# Side-chain swaps in a minibinder against a Minwuia DUF3572 protein

The target is a DUF3572 domain-containing protein from Minwuia sp.

Target sequence: MRDERPTIMALNAVQHIAADEHLLSAFVQQAGVTPAEVRDRIMEPEFQAGVMDFIMGDEQLALDFCAAFGHPPESLKAVRRALPGAGTEYY

Starting binder: MEPSEEEVEGYREQFITSLRNQERAAIRRGGEYDPEVLEFVVSEKVERLREAKTLEEQIEILKEFIDTMAEVREAHRRAQ

The predicted pose of the binder on its target:
């Protein structure tokens, strides 16, 4: 049986970001995407990975997201591991 | 991908919870949305999520929510 939890969590993260104009601005700047791409690419695993990286790169943001959805913060790492590029580090 | 009926219901519940939490957070932040318009939009998408039969339908509703939120945010900005 396939585990849909990583995709569902990433979708929730996209919505969390997209509903907050400051978070959305910061994300599109960091990821190098346009605001239109956020909606169009929501189901792409590489895009989802970028969303999770954004959330996880700021401790308070990660805590806020997890509190809003009732997720333990440690679950973010599990979701990130299930998405493309886990463990890759670039500057 | 064809999740079971139980899985589809579980995803629906998670998405509805997500939209309600976003509504609360947006009200708490203030300034981005007209609160009455926000409540209407969230309630409308929640009702559509309750009617959705498949995960694909639920996902399409979430995409529409993203677009609608941007539209109502822009409209609120122009009215101020």
């Amino acid at each position: 049986m396939r585990d849909e939890r990583p995709t569902i969590m990433a979708l929730n993260a996209v919505q969390h970001i997209a509903a907050d104009e400051h978070l959305l601005s910061a994300f599109v700047q960091q990821a190098g995407v346009t605001p239109a791409e956020v909606r169009d690419r929501i189901m792409e695993p590489e895009f989802q990975a970028g969303v999770m990286d954004f959330i996880m790169g700021d401790e308070q943001l990660a805590l806020d997201f997890c509190a809003a959805f009732g997720h333990p913060p440690e679950s973010l790492k599990a979701v990130r591991r299930a998405l493309p590029g886990a463990g890759t580090e670039y500057y | 991908m064809e999740p079971s009926e139980e899985e589809v219901e579980g995803y629906r519940e998670q998405f509805i919870t997500s939209l309600r939490n976003q509504e609360r957070a947006a009200i708490r932040r203030g300034g981005e949305y007209d609160p009455e318009v926000l409540e209407f939009v969230v309630s409308e998408k929640v009702e559509r999520l309750r009617e959705a039969k498949t995960l694909e339908e639920q996902i399409e509703i979430l995409k529409e929510f993203i677009d609608t939120m941007a539209e109502v945010r822009e409209a609120h900005r122009r009215a101020q």

Every structure and binding effect described here is computed, not measured.

## Gln14→Phe

Q: What does Gln14→Phe do in the binder's first helix?

A: Computed binding drops sharply. Gln14 only grazes target Ile8 and Asn12, and the variant cannot be placed reliably, so the contacts leave the loss unexplained. The starting design remains the baseline.

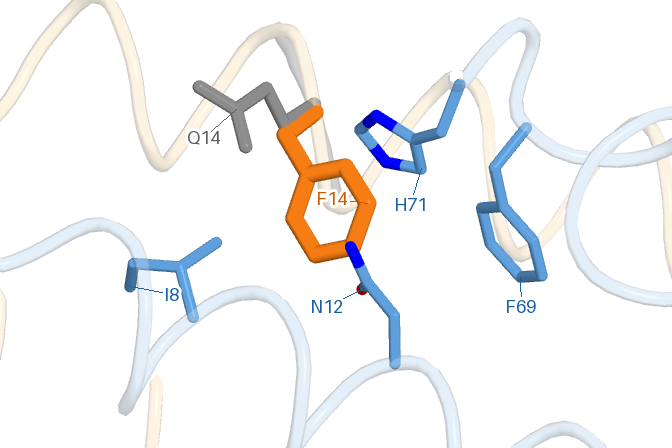
Gln14→Phe on the earlier pose near target Ile8, Asn12, Phe69 and His71, with the old side chain gray, the new one orange and target residues blue. In every panel, a dashed line is a polar contact in that particular model; the text follows the consensus of the predictions, so the two can differ.

## Arg73→Ile

Q: How does Arg73→Ile fare in the third helix?

A: It ranks worse and is dropped. Arginine hydrogen-bonds to the backbone of target Ala18 and rests against Glu21. Isoleucine meets Glu21 and Leu24, but its side chain cannot donate a hydrogen bond, which probably explains the cost.

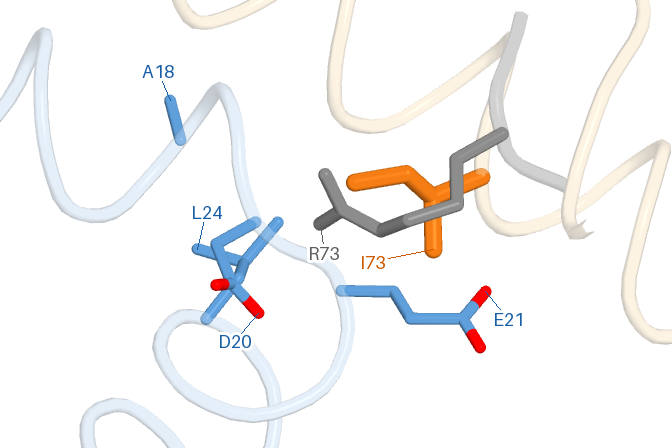
Arg73→Ile on the new pose, beside target Ala18, Glu21 and Leu24.

## Glu5→Pro

Q: What follows from Glu5→Pro, early in the first helix?

A: Computed binding is essentially unchanged. Neither residue keeps in touch with the target. Binder Glu60 loses its salt bridge to target Arg39 without evident cost, and the baseline stands.

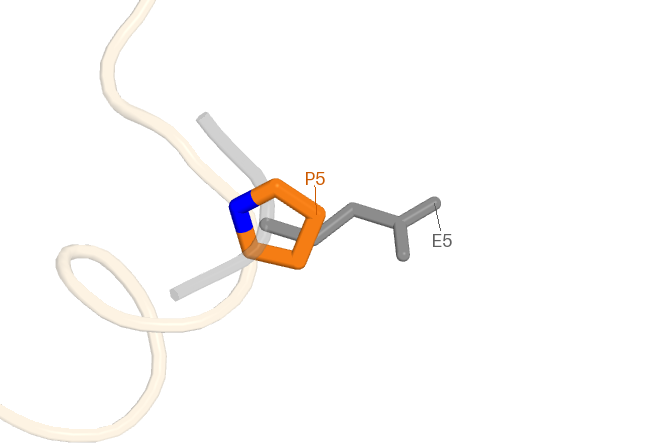
Glu5→Pro, with no target residue close enough to draw.

## Ser18→Ala and Arg29→Gln

Q: What happens with Ser18→Ala and Arg29→Gln, both in the first helix?

A: The modelled interaction gets much weaker. Alanine touches target Phe69 as serine does. Neutral glutamine, however, gives up arginine's salt bridge to target Asp20 and hydrogen bond to the Ala19 backbone, merely brushing His22. That is the likelier cause, though the swaps are not separated. Neither is kept.

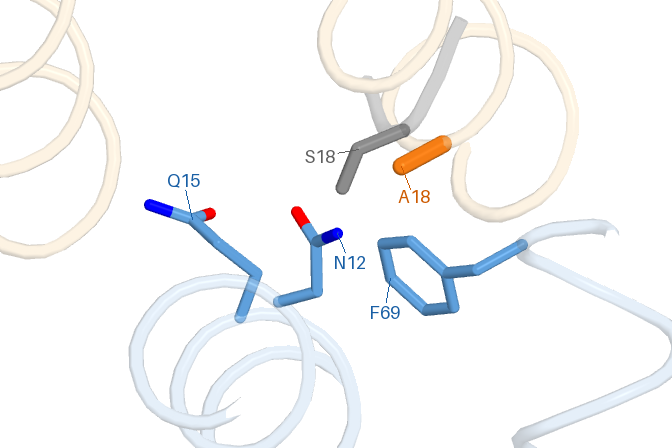
Ser18→Ala near target Asn12, Gln15 and Phe69.

## Tyr11→Lys and Asp67→Gln

Q: How does the binder respond to Tyr11→Lys with Asp67→Gln?

A: It ranks far worse, and both swaps are discarded. In the baseline, first-helix Tyr11 lies against target Glu4 and Ile8, while third-helix Asp67 forms a salt bridge with Arg39. The variant has no dependable pose, and losing either the ring or the negative charge could be responsible.

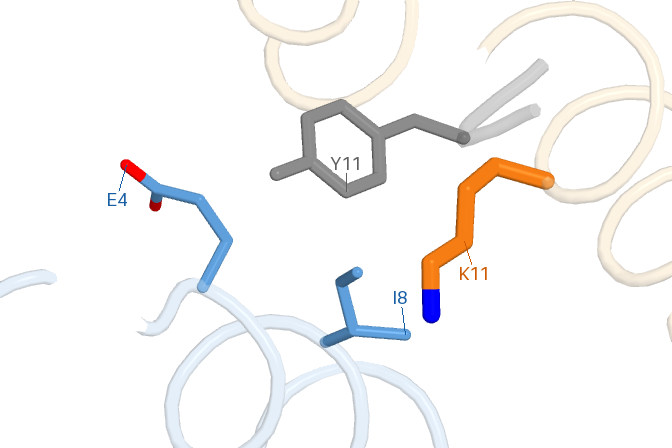
Tyr11→Lys beside target Glu4 and Ile8.

## Gln22→Asn

Q: What does Gln22→Asn change in the first helix?

A: Computed binding goes up. Glutamine sits against target Gln15 and Ala19. Asparagine keeps the Ala19 contact and hydrogen-bonds to His16, so the shorter side chain seems to position its amide better. This variant becomes the baseline.

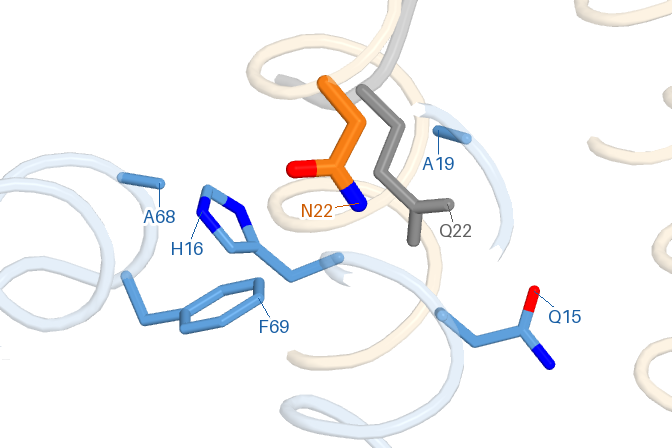
Gln22→Asn among target Gln15, His16 and Ala19.

## Leu19→Phe and Arg29→His

Q: Where do the first-helix swaps Leu19→Phe and Arg29→His lead?

A: To much weaker modelled binding. Phenylalanine presses on target Gln15, which leucine hardly reaches. Shorter and mostly neutral, histidine loses arginine's bonds to target Asp20 and Ala19, and binder Asn22 also lets go of His16. Suspicion again falls on losing Arg29, without proof. The baseline holds.

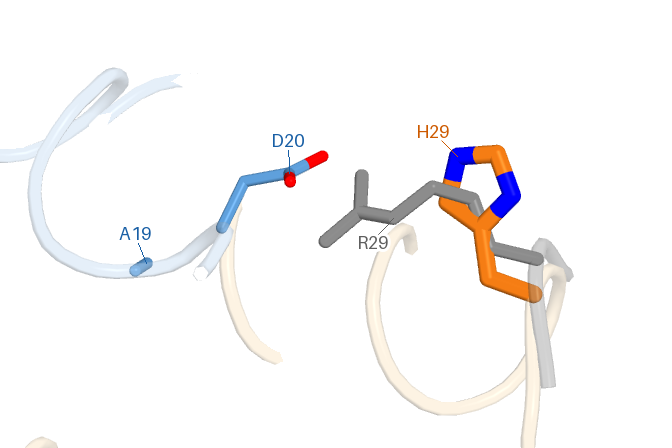
Arg29→His near target Ala19 and Asp20.

## Phe15→Met

Q: What is the effect of Phe15→Met in the first helix?

A: The modelled interaction gets weaker. The ring spans target Ile8, Leu11 and Asn12, whereas methionine holds only Ile8. A flexible chain apparently covers this largely hydrophobic patch less well, so Phe15 stays.

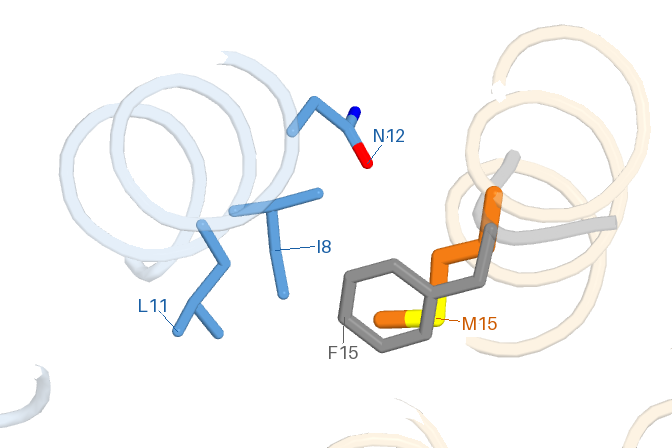
Phe15→Met against target Ile8, Leu11 and Asn12.

## Gln14→Val

Q: How does Gln14→Val rank?

A: Far worse than the baseline, which is retained. Gln14 only skims target Ile8, Asn12 and His71, yet the valine variant has no trustworthy pose. Since both a large and a small hydrophobic residue fare badly, glutamine's polarity may matter.

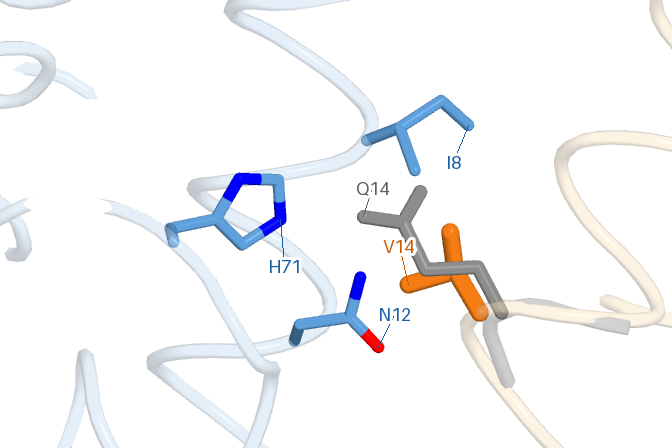
Gln14→Val on the earlier pose, near target Ile8, Asn12 and His71.

## Phe15→Asp and Asp67→Asn

Q: What comes of combining Phe15→Asp with Asp67→Asn?

A: Computed binding falls steeply, and the pose becomes uncertain. One swap puts a charge where the ring meets target Ile8 and Leu11; the other removes the charge paired with target Arg39. Either could hurt, and neither is carried forward.

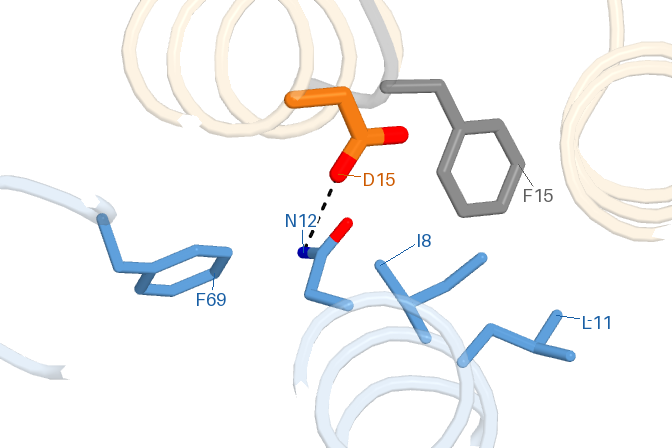
Phe15→Asp beside target Ile8, Leu11 and Asn12.

## Glu32→Ile

Q: What does Glu32→Ile do in the loop after the first helix?

A: The variant ranks about level with the baseline. Glutamate hydrogen-bonds to the backbone of target Glu21 but sits near the like charges of Asp20 and Glu21. Isoleucine removes that repulsion and leans on Glu21, while binder Arg29 and Tyr33 lose their hydrogen bonds to target Ala19. Gains and losses may cancel, and Glu32 stays.

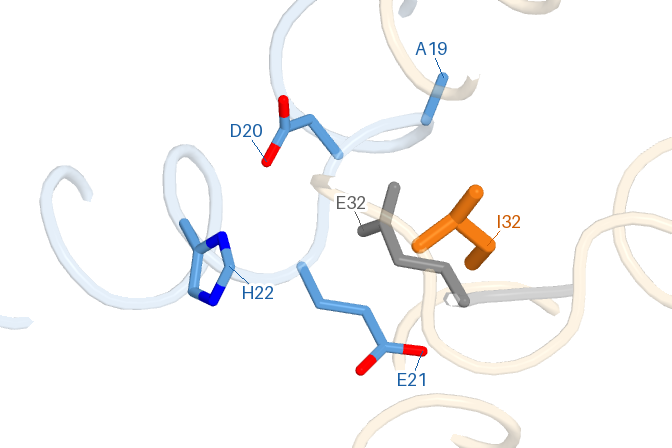
Glu32→Ile near target Ala19, Asp20 and Glu21.

## Phe15→Gln

Q: How does Phe15→Gln affect the design?

A: It ranks much worse and is set aside. The new residue leaves target Ile8, Leu11 and Asn12 for target Gln15, to which its backbone hydrogen-bonds. Binder Asn21 also loses its hold on target Ala68. Together with the methionine result, this suggests a preference for a large hydrophobic ring.

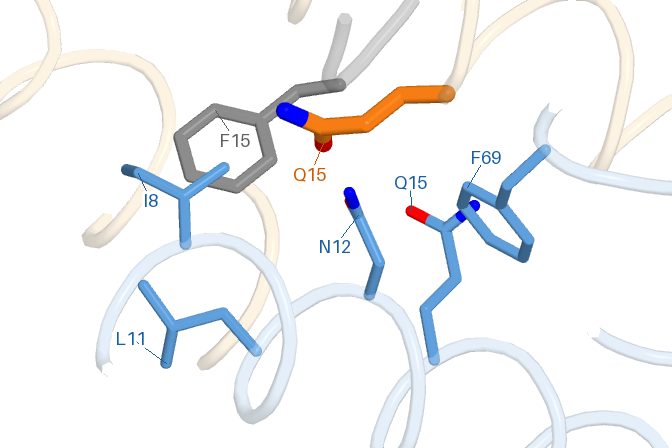
Phe15→Gln near target Ile8, Leu11, Asn12 and Gln15.

## Met69→Leu

Q: What happens with Met69→Leu in the third helix?

A: The modelled interaction gets stronger. Methionine touches target Ala19, while leucine covers both Ala18 and Ala19. Its branched end plausibly fits these small nonpolar residues more snugly. Leu69 joins Asn22 in the baseline.

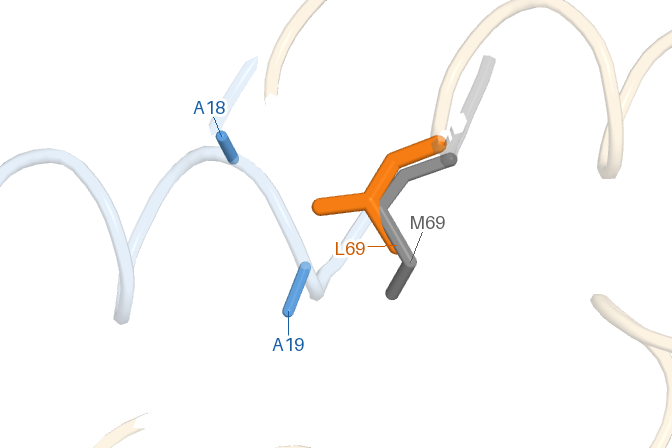
Met69→Leu against target Ala18 and Ala19.

## Ile66→Met and Arg73→Ser

Q: How do the third-helix swaps Ile66→Met and Arg73→Ser fare together?

A: Computed binding goes down a long way. Position 66 trades target Ala18 for Ile42, and little serine keeps neither arginine's hydrogen bond to the Ala18 backbone nor its Glu21 contact. Both swaps release Ala18, so they may share the blame. Both are dropped.

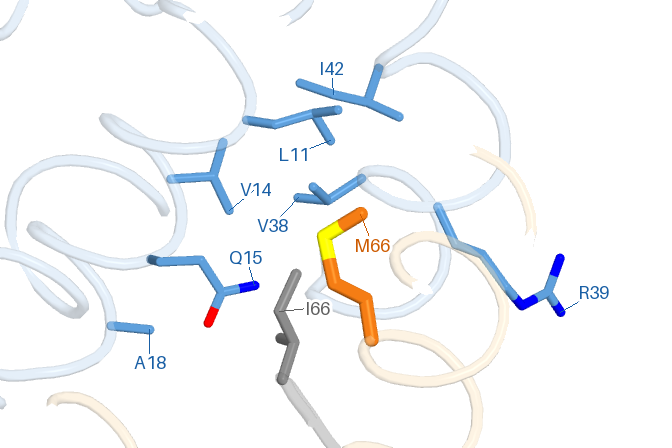
Ile66→Met among target Val14, Ala18, Val38 and Ile42.

## Glu7→Ser

Q: What is the result of Glu7→Ser in the first helix?

A: Computed binding holds steady. Glutamate just brushes target Met1 and serine makes no lasting contact, so there seems little to lose. The baseline keeps Glu7.

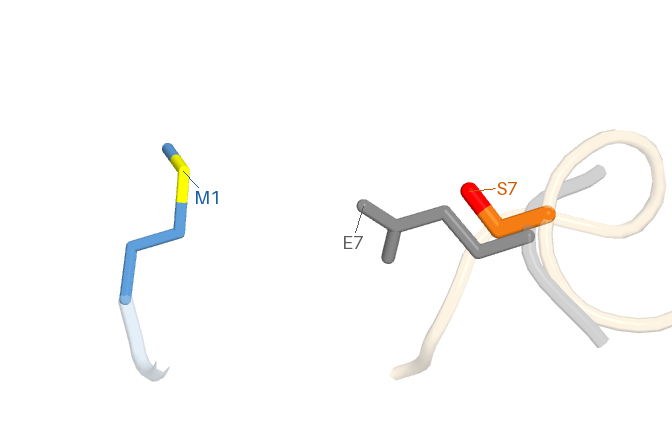
Glu7→Ser near target Met1.

## Glu2→Tyr and Ser18→Gly

Q: What follows from pairing Glu2→Tyr with Ser18→Gly?

A: The variant ranks better and becomes the baseline. Position 2, in the opening loop, stays clear of the target. Ser18 lightly touches target Asn12 and Gln15, and glycine lightly touches Gln15, Ala68 and Phe69.

The larger changes are nearby. Binder Tyr11 reaches target Leu11, and Gln14 hydrogen-bonds to target Asn12. Phe15 leaves target Ile8, Leu11 and Asn12, and its backbone bonds to target Gln15. Removing the serine side chain may let the helix settle differently, but neither swap is tested alone.

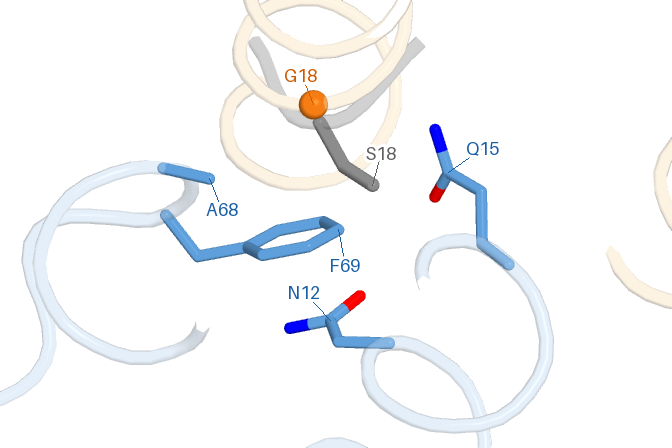
Ser18→Gly near target Asn12, Gln15, Ala68 and Phe69.

## Leu62→Gly

Q: What does Leu62→Gly do in the third helix?

A: The modelled interaction weakens. Leucine nestles among target Leu11, Gln15 and Ile42, while glycine offers only a backbone hydrogen bond to Gln15. The bond between binder Gln14 and target Asn12 also goes. Lost hydrophobic filling is the likely cause, and Leu62 stays.

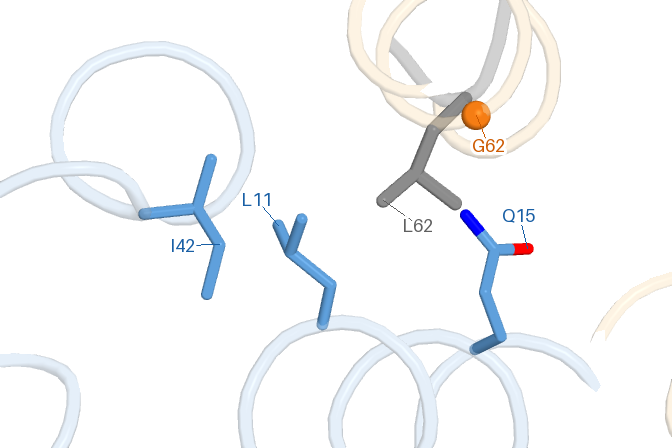
Leu62→Gly among target Leu11, Gln15 and Ile42.

## Gln14→Ala

Q: How does the design respond to Gln14→Ala?

A: Computed binding goes down sharply, so Gln14 is kept. Alanine cannot make glutamine's hydrogen bond to target Asn12 and only grazes Ile8 and Asn12. Phenylalanine and valine also lack a polar group, though the bond alone cannot explain their results, as their baselines do not show it.

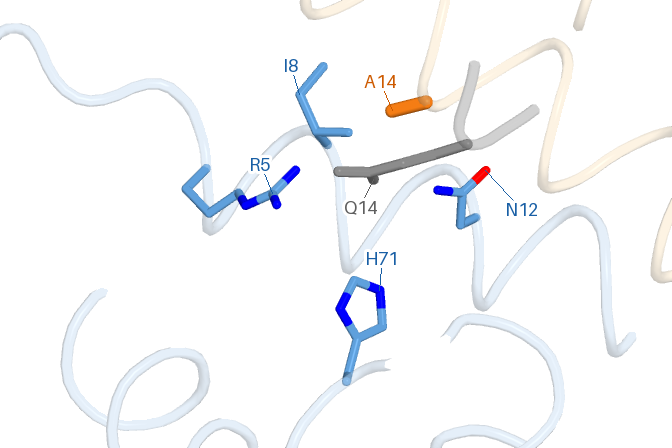
Gln14→Ala near target Ile8, Asn12 and His71.

## Met1→Ser

Q: What comes of Met1→Ser at the binder's N-terminus?

A: It ranks worse and is not kept. Methionine brushes target Arg2, and serine brushes target Met1, Arg2 and Glu4, which hardly explains the loss. The effect may be indirect, since binder Tyr11 leaves target Leu11 and Phe15 shifts from target Gln15 back to Ile8 and Asn12.

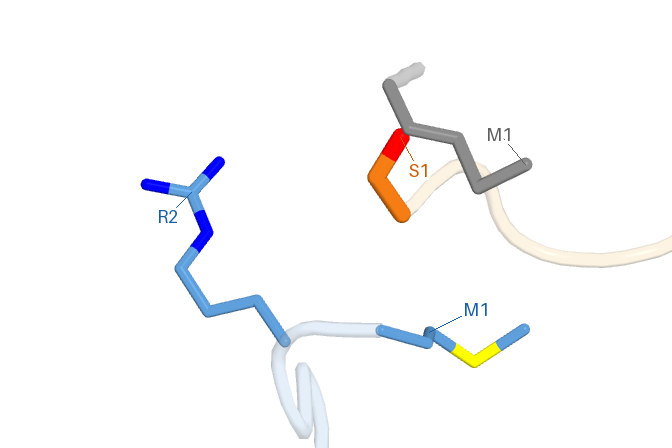
Binder Met1→Ser near target Met1 and Arg2.

## What this target wants from a binder

The best design carries Glu2→Tyr, Ser18→Gly, Gln22→Asn and Met69→Leu. It ranks far better than the start, with a confidently predicted interface.

Final binder: MYPSEEEVEGYREQFITGLRNNERAAIRRGGEYDPEVLEFVVSEKVERLREAKTLEEQIEILKEFIDTLAEVREAHRRAQ

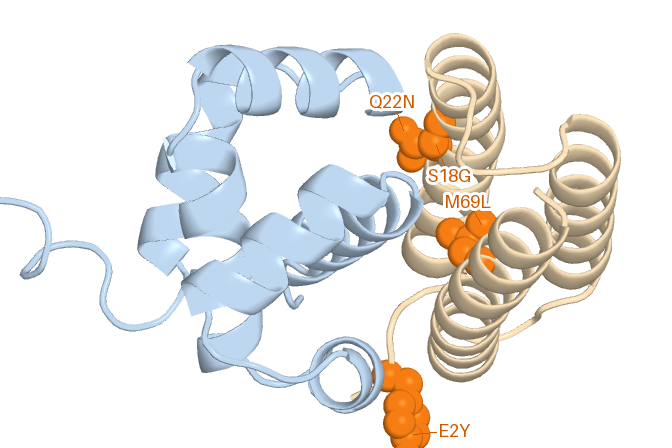
The final complex, with the target pale blue, the binder pale orange and the changed side chains as orange spheres.

The predictions favor substantial hydrophobic side chains along the target's Ile8, Leu11, Gln15 and Ile42 surface. Binder Phe15 and Leu62 have direct support, while Tyr11 and Ile66 are changed only in paired swaps. Leucine at binder position 69 suits target Ala18 and Ala19.

They also favor polar groups with the right reach: binder Gln14 for target Asn12, Asn22 for His16, and Arg73 for the Ala18 backbone. The salt bridges from binder Arg29 to target Asp20 and from Asp67 to Arg39 look worth keeping, although neither is tested alone. Gly18 with Tyr2 is favored as a pair.

The predictions argue against nonpolar residues at binder position 14, replacing the ring at 15, emptying 62, removing the charges at 29, 67 or 73, and shrinking Met1 to serine. Positions 5, 7 and 32 tolerate the swaps tried, without a computed gain.